Shaping a minibinder against an archaeal DUF192 protein

The starting design is a 74-residue, three-helix minibinder that sits against a DUF192 domain-containing protein from a Candidatus Woesearchaeota archaeon. None of these binders has been made or tested, and all structures and binding outcomes are computed.

Target sequence: MAMKNITRKSKLAECAVMCTSPLQKARGLIFRRRIKDEAYLFIFEKEAYVPLHMLFVFFPIDVLYLDGRKKVVEMKECFAPFAFYQPQKKARYVIELPAGTVKISRTRIGDAISF

Starting binder: SAMSPYDFVRFFLQLMLEKMREKGIKDFEEDVLFEVFKEVVKDLAGVDPDSEEYKDKVEEAFEQFMRLLKEMLQ

Structure prediction before any mutation:
């Protein structure tokens, strides 16, 4: 299923890999090859502060934090290999995308995302 | 990945310790730990840690993992 920015009428990814279980969330992108047309979608039962790590990930990514209405509340562009990030906003969904996707899609805080 | 680095390191360490227990390994020398690390990488990520594509990445990952683990234990 394609992931789109409804507000900007742009595409974010051709498909999404769903990460719902604790194991899927731990595995994430570790030792994966650079993602191109895929998003990694992390789904949480409740809004929470979701810290991120890039341990064992060897390429940069863009990250979107979404609230329960699937609105962008925080972004981290070009999140580097082996880096850590502590968000300032709670999210129900976290989307990891190929680096540069936020710029190309013109995604901004408040935009609505479909998936 | 969408978890804290502390939680990930603890998670990965637990997998290593479980593997060591299963195999009866009680030696914590770095070379032994690296072999166990590679087995867990293979189990969790489905890659061949000794392949040309992954061997250098796995070595780098082990060095960073051990650095973080040592910092956490201080």
């Amino acid at each position: 299923m394609a992931m789109k920015n409804i507000t900007r009428k742009s595409k974010l990814a051709e498909c999404a890999v769903m990460c719902t279980s604790p194991l899927q969330k731990a595995r994430g992108l570790i030792f994966r090859r650079r993602i191109k047309d895929e998003a990694y979608l992390f789904i949480f039962e409740k809004e929470a502060y979701v810290p991120l790590h890039m341990l064992f990930v060897f390429f940069p990514i863009d990250v979107l934090y979404l609230d329960g209405r699937k609105k962008v509340v925080e972004m981290k562009e070009c999140f580097a290999p082996f880096a850590f990030y502590q968000p300032q906003k709670k999210a129900r969904y976290v989307i990891e995308l190929p680096a540069g996707t936020v710029k190309i899609s013109r995604t901004r805080i408040g935009d609505a995302i479909s998936f | 990945s969408a978890m804290s680095p502390y939680d990930f390191v603890r998670f990965f360490l637990q997998l290593m310790l479980e593997k060591m227990r299963e195999k009866g390994i009680k030696d914590f020398e770095e070379d032994v730990l690296f072999e166990v690390f590679k087995e867990v990488v293979k189990d969790l990520a489905g890659v061949d840690p000794d392949s040309e594509e992954y061997k250098d990445k796995v070595e780098e990952a082990f060095e960073q993992f051990m650095r973080l683990l040592k910092e956490m234990l201080q």

The binder's N-terminal tail runs past target Ala26, Phe42, Pro51 and His53. Its helices cover two largely hydrophobic target loops, one carrying Ile30 and Phe31, the other Leu55, Phe56 and Phe58, and the third helix also reaches target Phe82 and Phe84. All mutations are in the binder, and each variant is compared with the parent sequence, the best design so far.

Can A2K+L44I be regarded as beneficial for engaging the target? Prediction: no, it is highly detrimental. In the parent, binder Ala2 rests on target Phe42, while binder Leu44 touches target Ile30 and hydrogen-bonds through its backbone to target Arg27. The variant finds no reliable placement. A charge beside an aromatic ring, or a β-branched residue in the second helix, could be responsible.

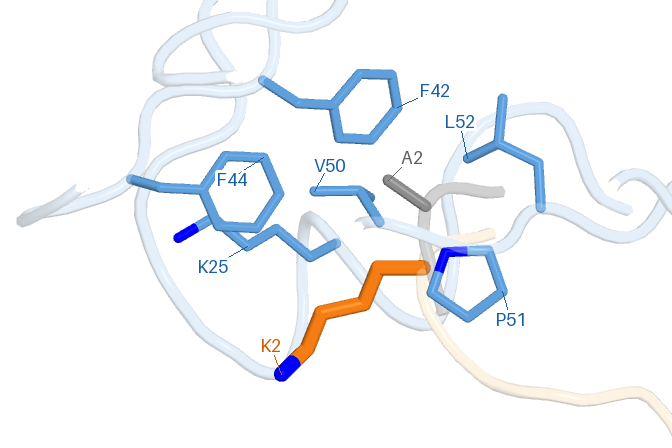
A2K near target Lys25, Phe42 and Phe44, with the old side chain gray, the new one orange and target residues blue. These views use one predicted model apiece and draw its polar contacts as dashes; a bond that most other predictions lack is treated as absent in the text.

Would A45F+K57W leave the binder binding any differently from the parent? Prediction: yes, far more weakly. Binder Ala45, in the second helix, lies against target Ile30 and Phe31, and binder Lys57, in the third, against target Phe58. The variant has no dependable bound arrangement, perhaps because two added rings crowd these loops.

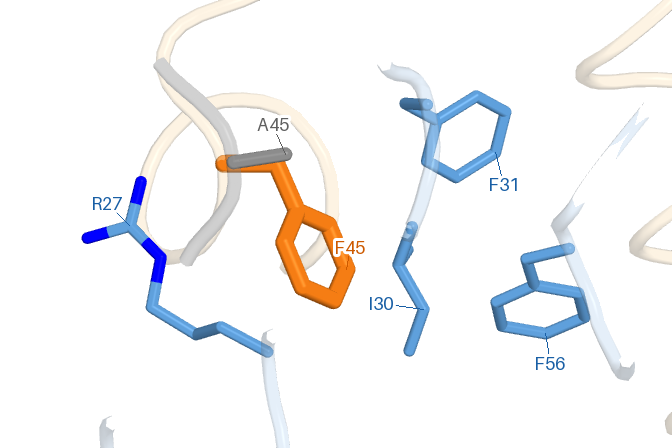
A45F beside target Arg27, Ile30 and Phe31.

In terms of binding, is L44E+A45F an improvement or a regression? Prediction: a regression. Binder Glu44 forms a salt bridge with target Arg27 but gives up leucine's contact with target Ile30. Binder Phe45 keeps alanine's partners, while binder Val47 leaves target Phe31. The new charge pair may not repay the lost hydrophobic packing.

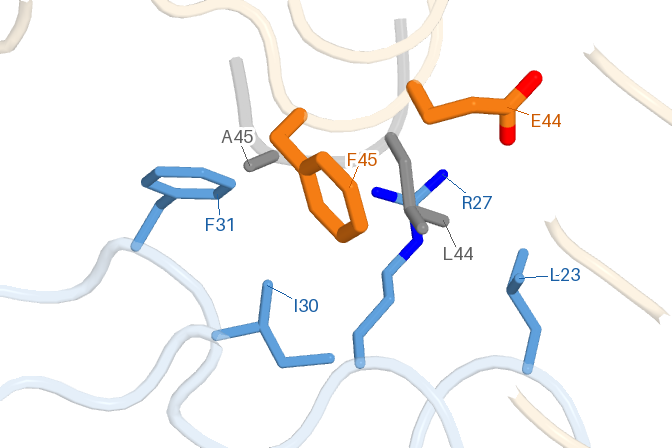
L44E+A45F among target Leu23, Arg27, Ile30 and Phe31.

Is complex formation favoured or disfavoured by F8H+F37I? Prediction: strongly disfavoured. Binder Phe8, in the first helix, nestles among target Ile30, His53, Leu55 and Phe56, and binder Phe37, in the second, also meets target Phe56. No credible complex emerges. A more polar ring and a smaller side chain probably fill this hydrophobic cluster poorly.

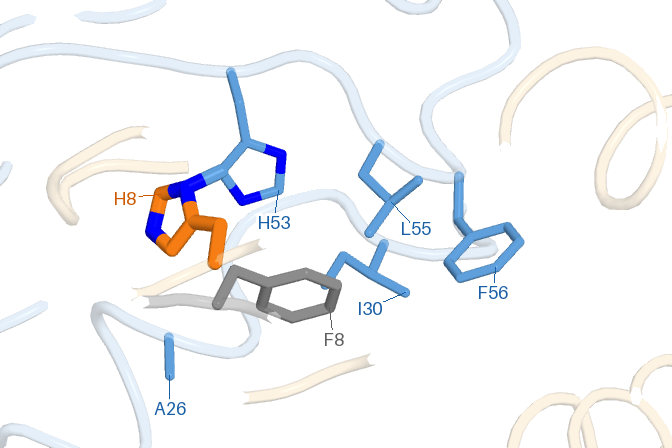
F8H among target Ile30, His53, Leu55 and Phe56.

Would M3F+F65L likely compromise the binder's hold? Prediction: yes, severely. Binder Met3 touches target Ala26 and pairs its backbone with target Pro51, while binder Phe65, in the third helix, meets target Phe56. The variant's position is uncertain. Either a rigid ring in the tail or the loss of a ring beside target Phe56 might explain this.

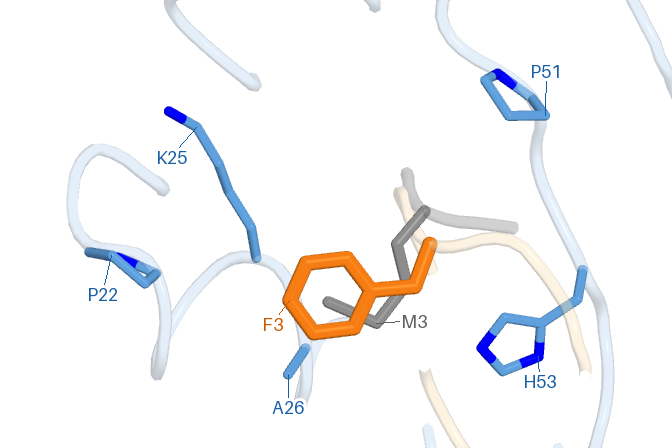
M3F near target Ala26, Pro51 and His53.

Can S4G be regarded as beneficial for engagement? Prediction: no, it is inconsequential. Binder Ser4 rests on target Pro51, whereas glycine only grazes target Pro51 and His53. Binder Met3 gains a backbone hydrogen bond with target His53, which may offset a small loss.

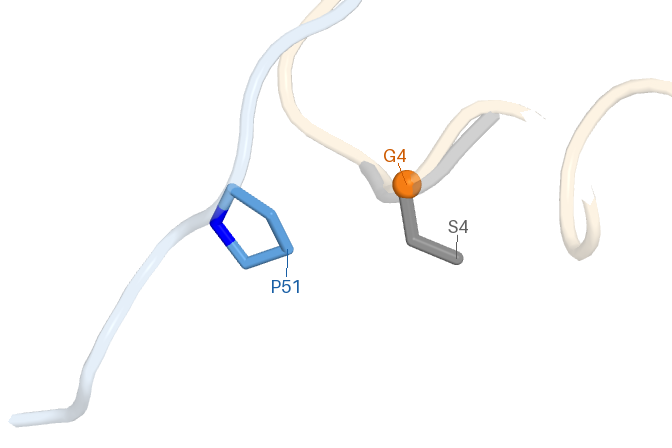
S4G beside target Pro51.

Would F12Y change how the binder binds? Prediction: yes, it binds far more weakly. Either ring, in the first helix, meets target Phe56. The tail gains contacts, but binder Ala45 and Val47 lose target Ile30 and Phe31, respectively. The hydroxyl may be awkward in hydrophobic surroundings, though the contacts hardly account for so large a drop.

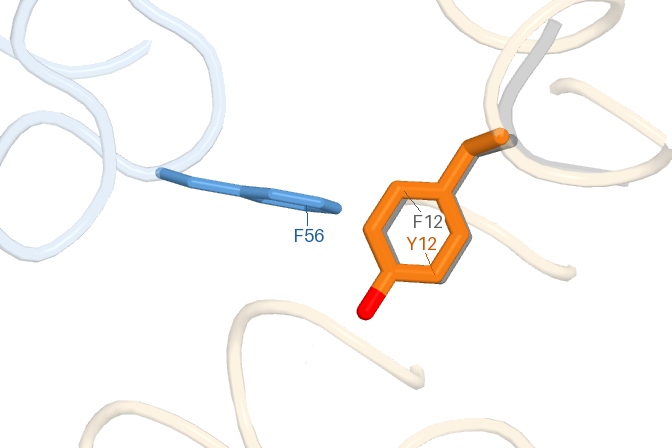
F12Y beside target Phe56.

Is A61G an improvement or a regression for binding? Prediction: a large regression. The methyl of binder Ala61 touches both target Phe31 and Phe56, and without it no trustworthy complex appears. Glycine probably leaves a gap and may loosen the third helix.

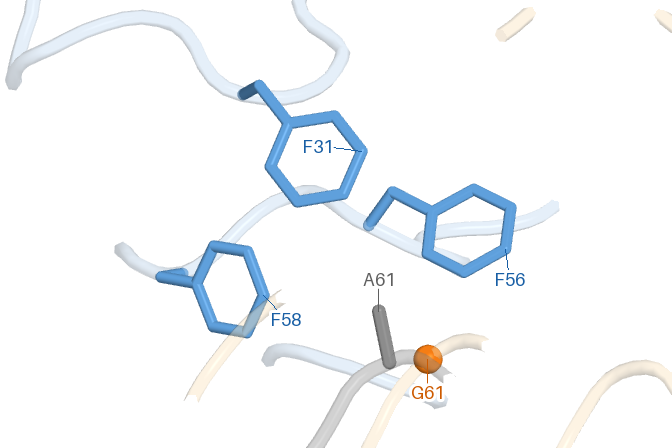
A61G near target Phe31, Phe56 and Phe58.

Does F8P+A61L favour or disfavour complex formation? Prediction: it strongly disfavours it. The binder again lacks a settled placement. Proline removes the ring that meets target Ile30, His53, Leu55 and Phe56 and may distort the first helix, while leucine may overfill alanine's space by target Phe31 and Phe56.

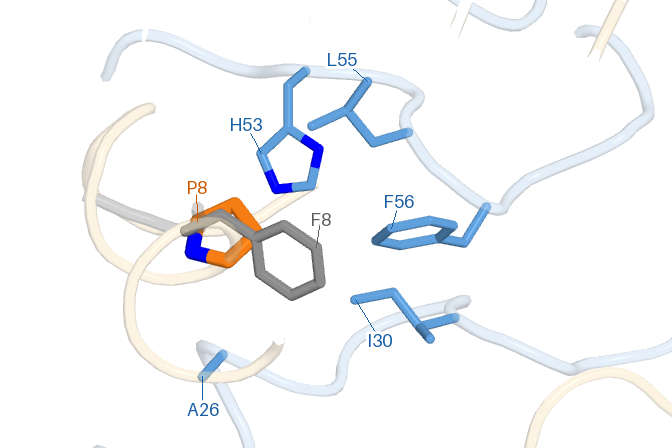
F8P among target Ile30, His53, Leu55 and Phe56.

Is P5Y likely to compromise the hold on the target? Prediction: yes, severely. At the start of the first helix, tyrosine keeps proline's contacts with target His53 and Phe84 and adds target Leu55. However, binder Met3 and Ser4 both lose target Pro51, suggesting that proline's compact, rigid ring helps position the tail.

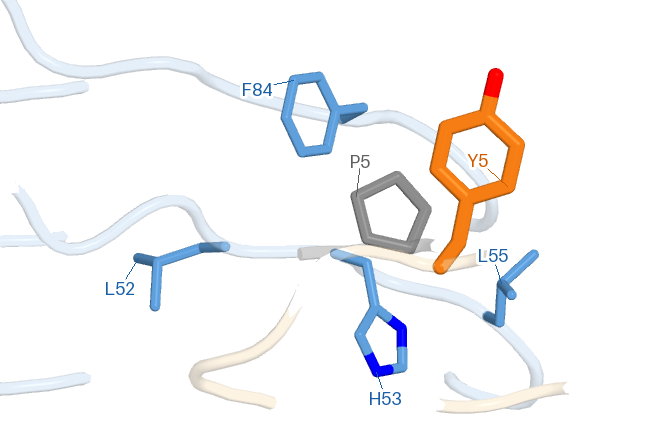
P5Y near target His53, Leu55 and Phe84.

Can A2P be considered beneficial for engagement? Prediction: yes, it is beneficial. Alanine touches target Phe42, while proline reaches target Phe44 as well. Binder Ser1 trades a hydrogen bond to target Ala26 for one from its backbone to target Glu96. Proline plausibly stiffens the tail while offering both rings a nonpolar surface. A2P joins the parent sequence.

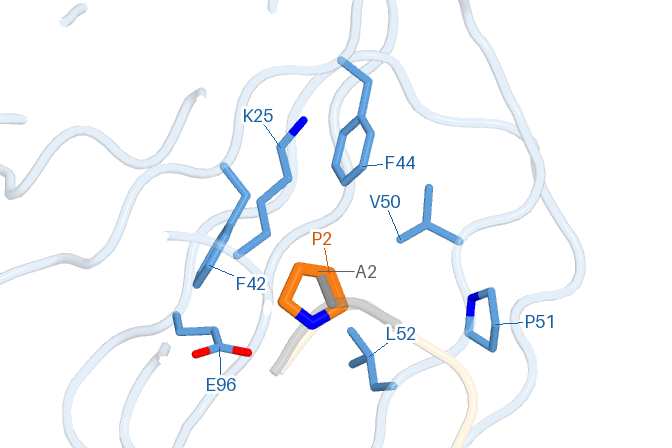
A2P near target Phe42, Phe44 and Glu96.

Would S1Q+L44F bind any differently from this new parent? Prediction: yes, more strongly. Binder Gln1 keeps serine's bonds to target His53 and Glu96, adds another to Glu96, and reaches target Gly28, Leu29 and Val57. Binder Phe44 extends leucine's packing from target Ile30 to Leu23, Ala26 and Arg27. Either longer reach could help, and both mutations are carried forward.

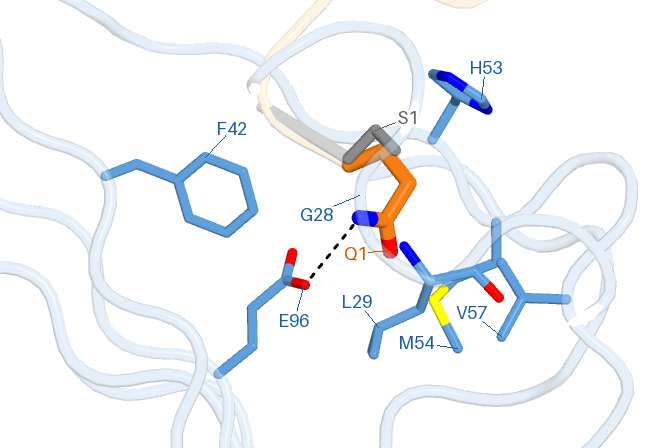
S1Q among target Gly28, Leu29, His53, Val57 and Glu96.

For binding, is F8W+Y54F an improvement or a regression? Prediction: a regression. Binder Trp8 keeps phenylalanine's partners and adds target Ala26. Binder Phe54, in the third helix, still touches target Phe31 but lacks tyrosine's hydrogen bond to its backbone. Crowding at binder position 8 or that missing bond could be the cost.

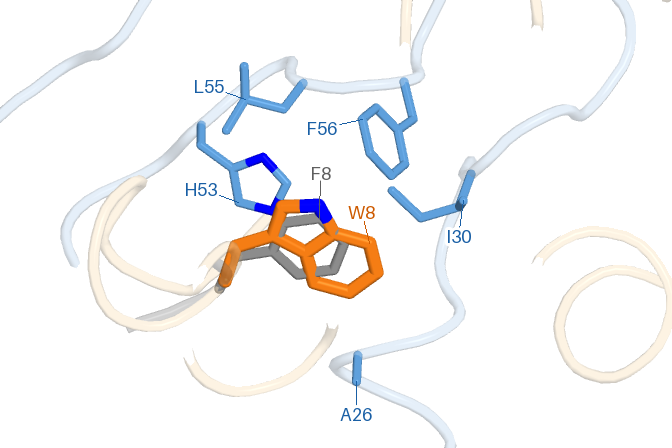
F8W among target Ala26, Ile30, His53, Leu55 and Phe56.

Is complex formation favoured or disfavoured by F44Q+E53W? Prediction: disfavoured. Binder Gln44 hydrogen-bonds to target Arg27 but loses the ring's broad packing. In the loop before the third helix, binder Trp53 leans on target Arg33, where glutamate forms a salt bridge. Each mutation arguably trades away well-matched chemistry.

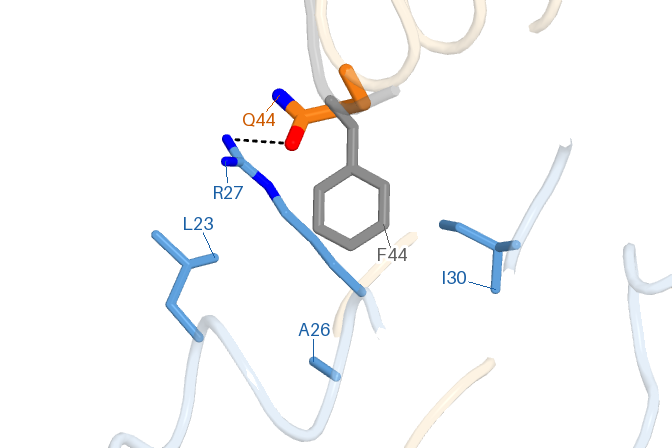
F44Q near target Leu23, Ala26, Arg27 and Ile30.

Would F44Q+E60Q likely compromise the binder's hold? Prediction: yes, severely. Binder Phe44 again gives way to glutamine, and binder Glu60, which lies against target Phe82, loses its charge. No convincing complex forms. Both glutamine variants cast suspicion on removing the ring, though neither isolates that change.

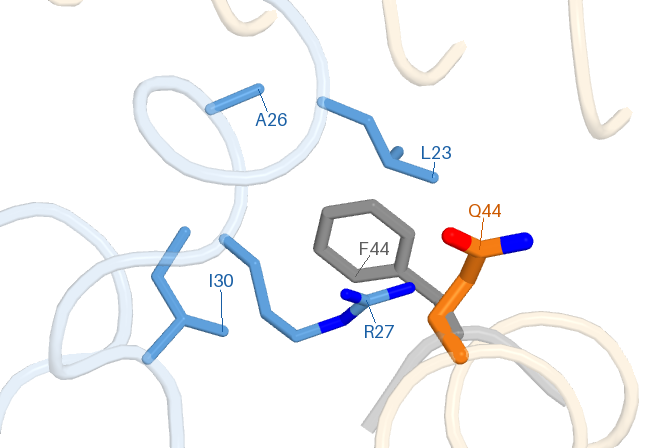
F44Q laid onto the parent's pose, near target Leu23, Ala26, Arg27 and Ile30.

Can F12W+Y54W be regarded as beneficial for engagement? Prediction: yes, it is beneficial. Binder Trp12 stays on target Phe56. Binder Trp54 loses tyrosine's hydrogen bond but spreads from target Phe31 to Arg32 and Phe58. The backbone bond to target Arg27 shifts from binder Phe44 to Ala45. Wider aromatic coverage may explain the gain, although the credit cannot be divided. Both mutations enter the parent sequence.

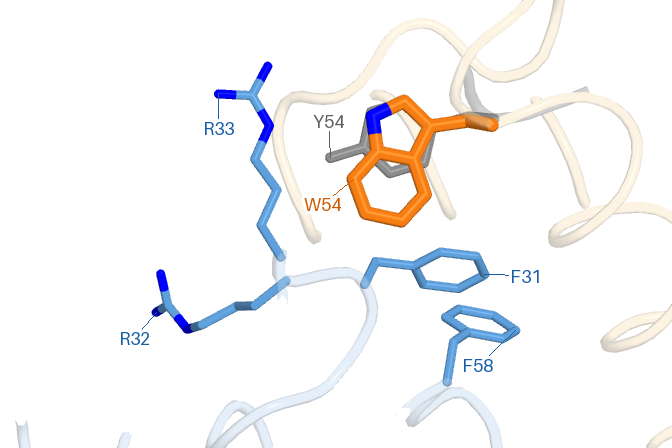
Y54W near target Phe31, Arg32, Arg33 and Phe58.

Would M3S+W12M bind any differently from the parent? Prediction: yes, far more weakly. Binder Ser3 bonds to target His53 but loses methionine's hold on target Ala26 and Pro51. Binder Met12 makes no lasting contact, whereas tryptophan meets target Phe56. Two hydrophobic supports seem to go at once.

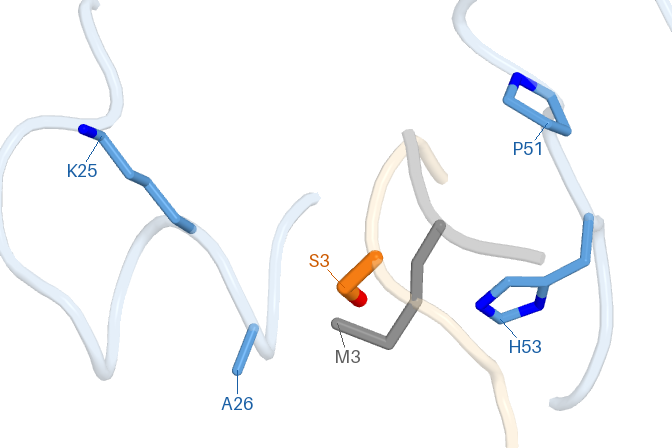
M3S near target Ala26, Pro51 and His53.

In binding terms, is E53D+V58A an improvement or a regression? Prediction: neither, it performs on par. Binder Asp53 keeps the salt bridge to target Arg33, and binder Ala58, in the third helix, still touches target Phe31. The shorter side chains apparently do the same jobs, and the parent stays unchanged.

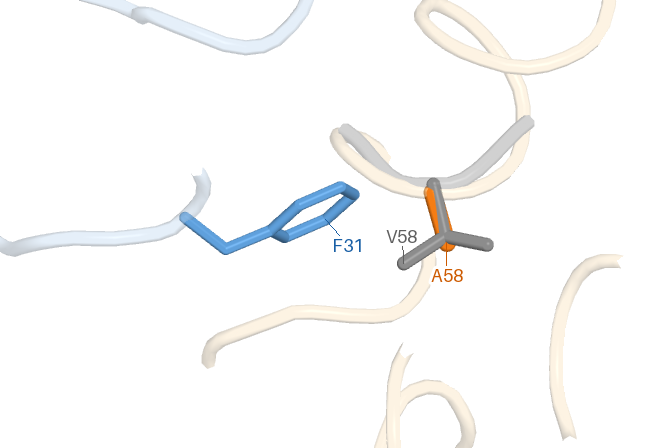
V58A beside target Phe31.

Is complex formation favoured or disfavoured by Q1R+F11L? Prediction: strongly disfavoured. Binder Arg1 replaces glutamine's hydrogen bonds to target Glu96 with a salt bridge. Binder Leu11, in the first helix, only brushes target Ala26, where phenylalanine rests. Binder Met3 loses its bond to target His53 and binder Ser4 leaves target Pro51, so a displaced tail may contribute.

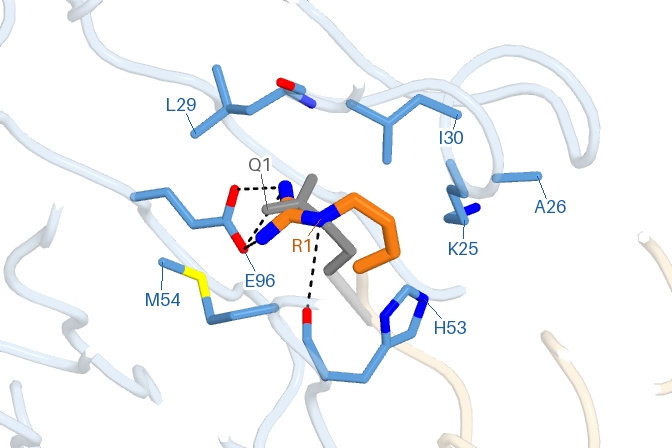
Q1R near target Leu29, Ile30, His53 and Glu96.

The best design carries S1Q+A2P+F12W+L44F+Y54W. Its modelled interface is confident, and it is predicted to bind far better than the starting design.

Final binder: QPMSPYDFVRFWLQLMLEKMREKGIKDFEEDVLFEVFKEVVKDFAGVDPDSEEWKDKVEEAFEQFMRLLKEMLQ

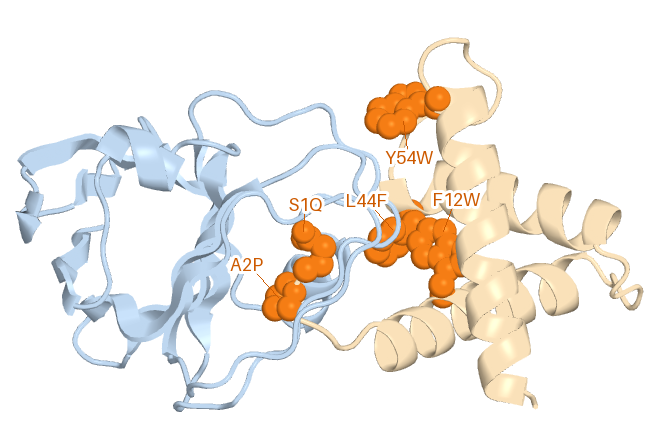
The final complex, with the target pale blue, the binder pale orange and side chains that differ from the start as orange spheres.

For this target, the predictions favour a closely fitted tail and hydrophobic cover over two loops. In the tail, they favour binder Gln1 bonding to target His53 and Glu96, binder Pro2 against target Phe42 and Phe44, and binder Met3 and Pro5 left in place. Around target Phe31 and Phe56, they favour binder Phe8, Trp12, Phe37, Trp54 and Phe65, with small alanines at binder positions 45 and 61. Binder Phe44 suits target Arg27, and either acidic residue at binder position 53 pairs with target Arg33. Binder positions 4 and 58 tolerate smaller side chains.

The clearest things to avoid, each computed alone, are tyrosine at binder position 5 or 12 and glycine at 61. Paired mutations also caution against polar residues at binder positions 8 and 44, extra bulk at 45 and 61, and giving up hydrophobic packing for a salt bridge.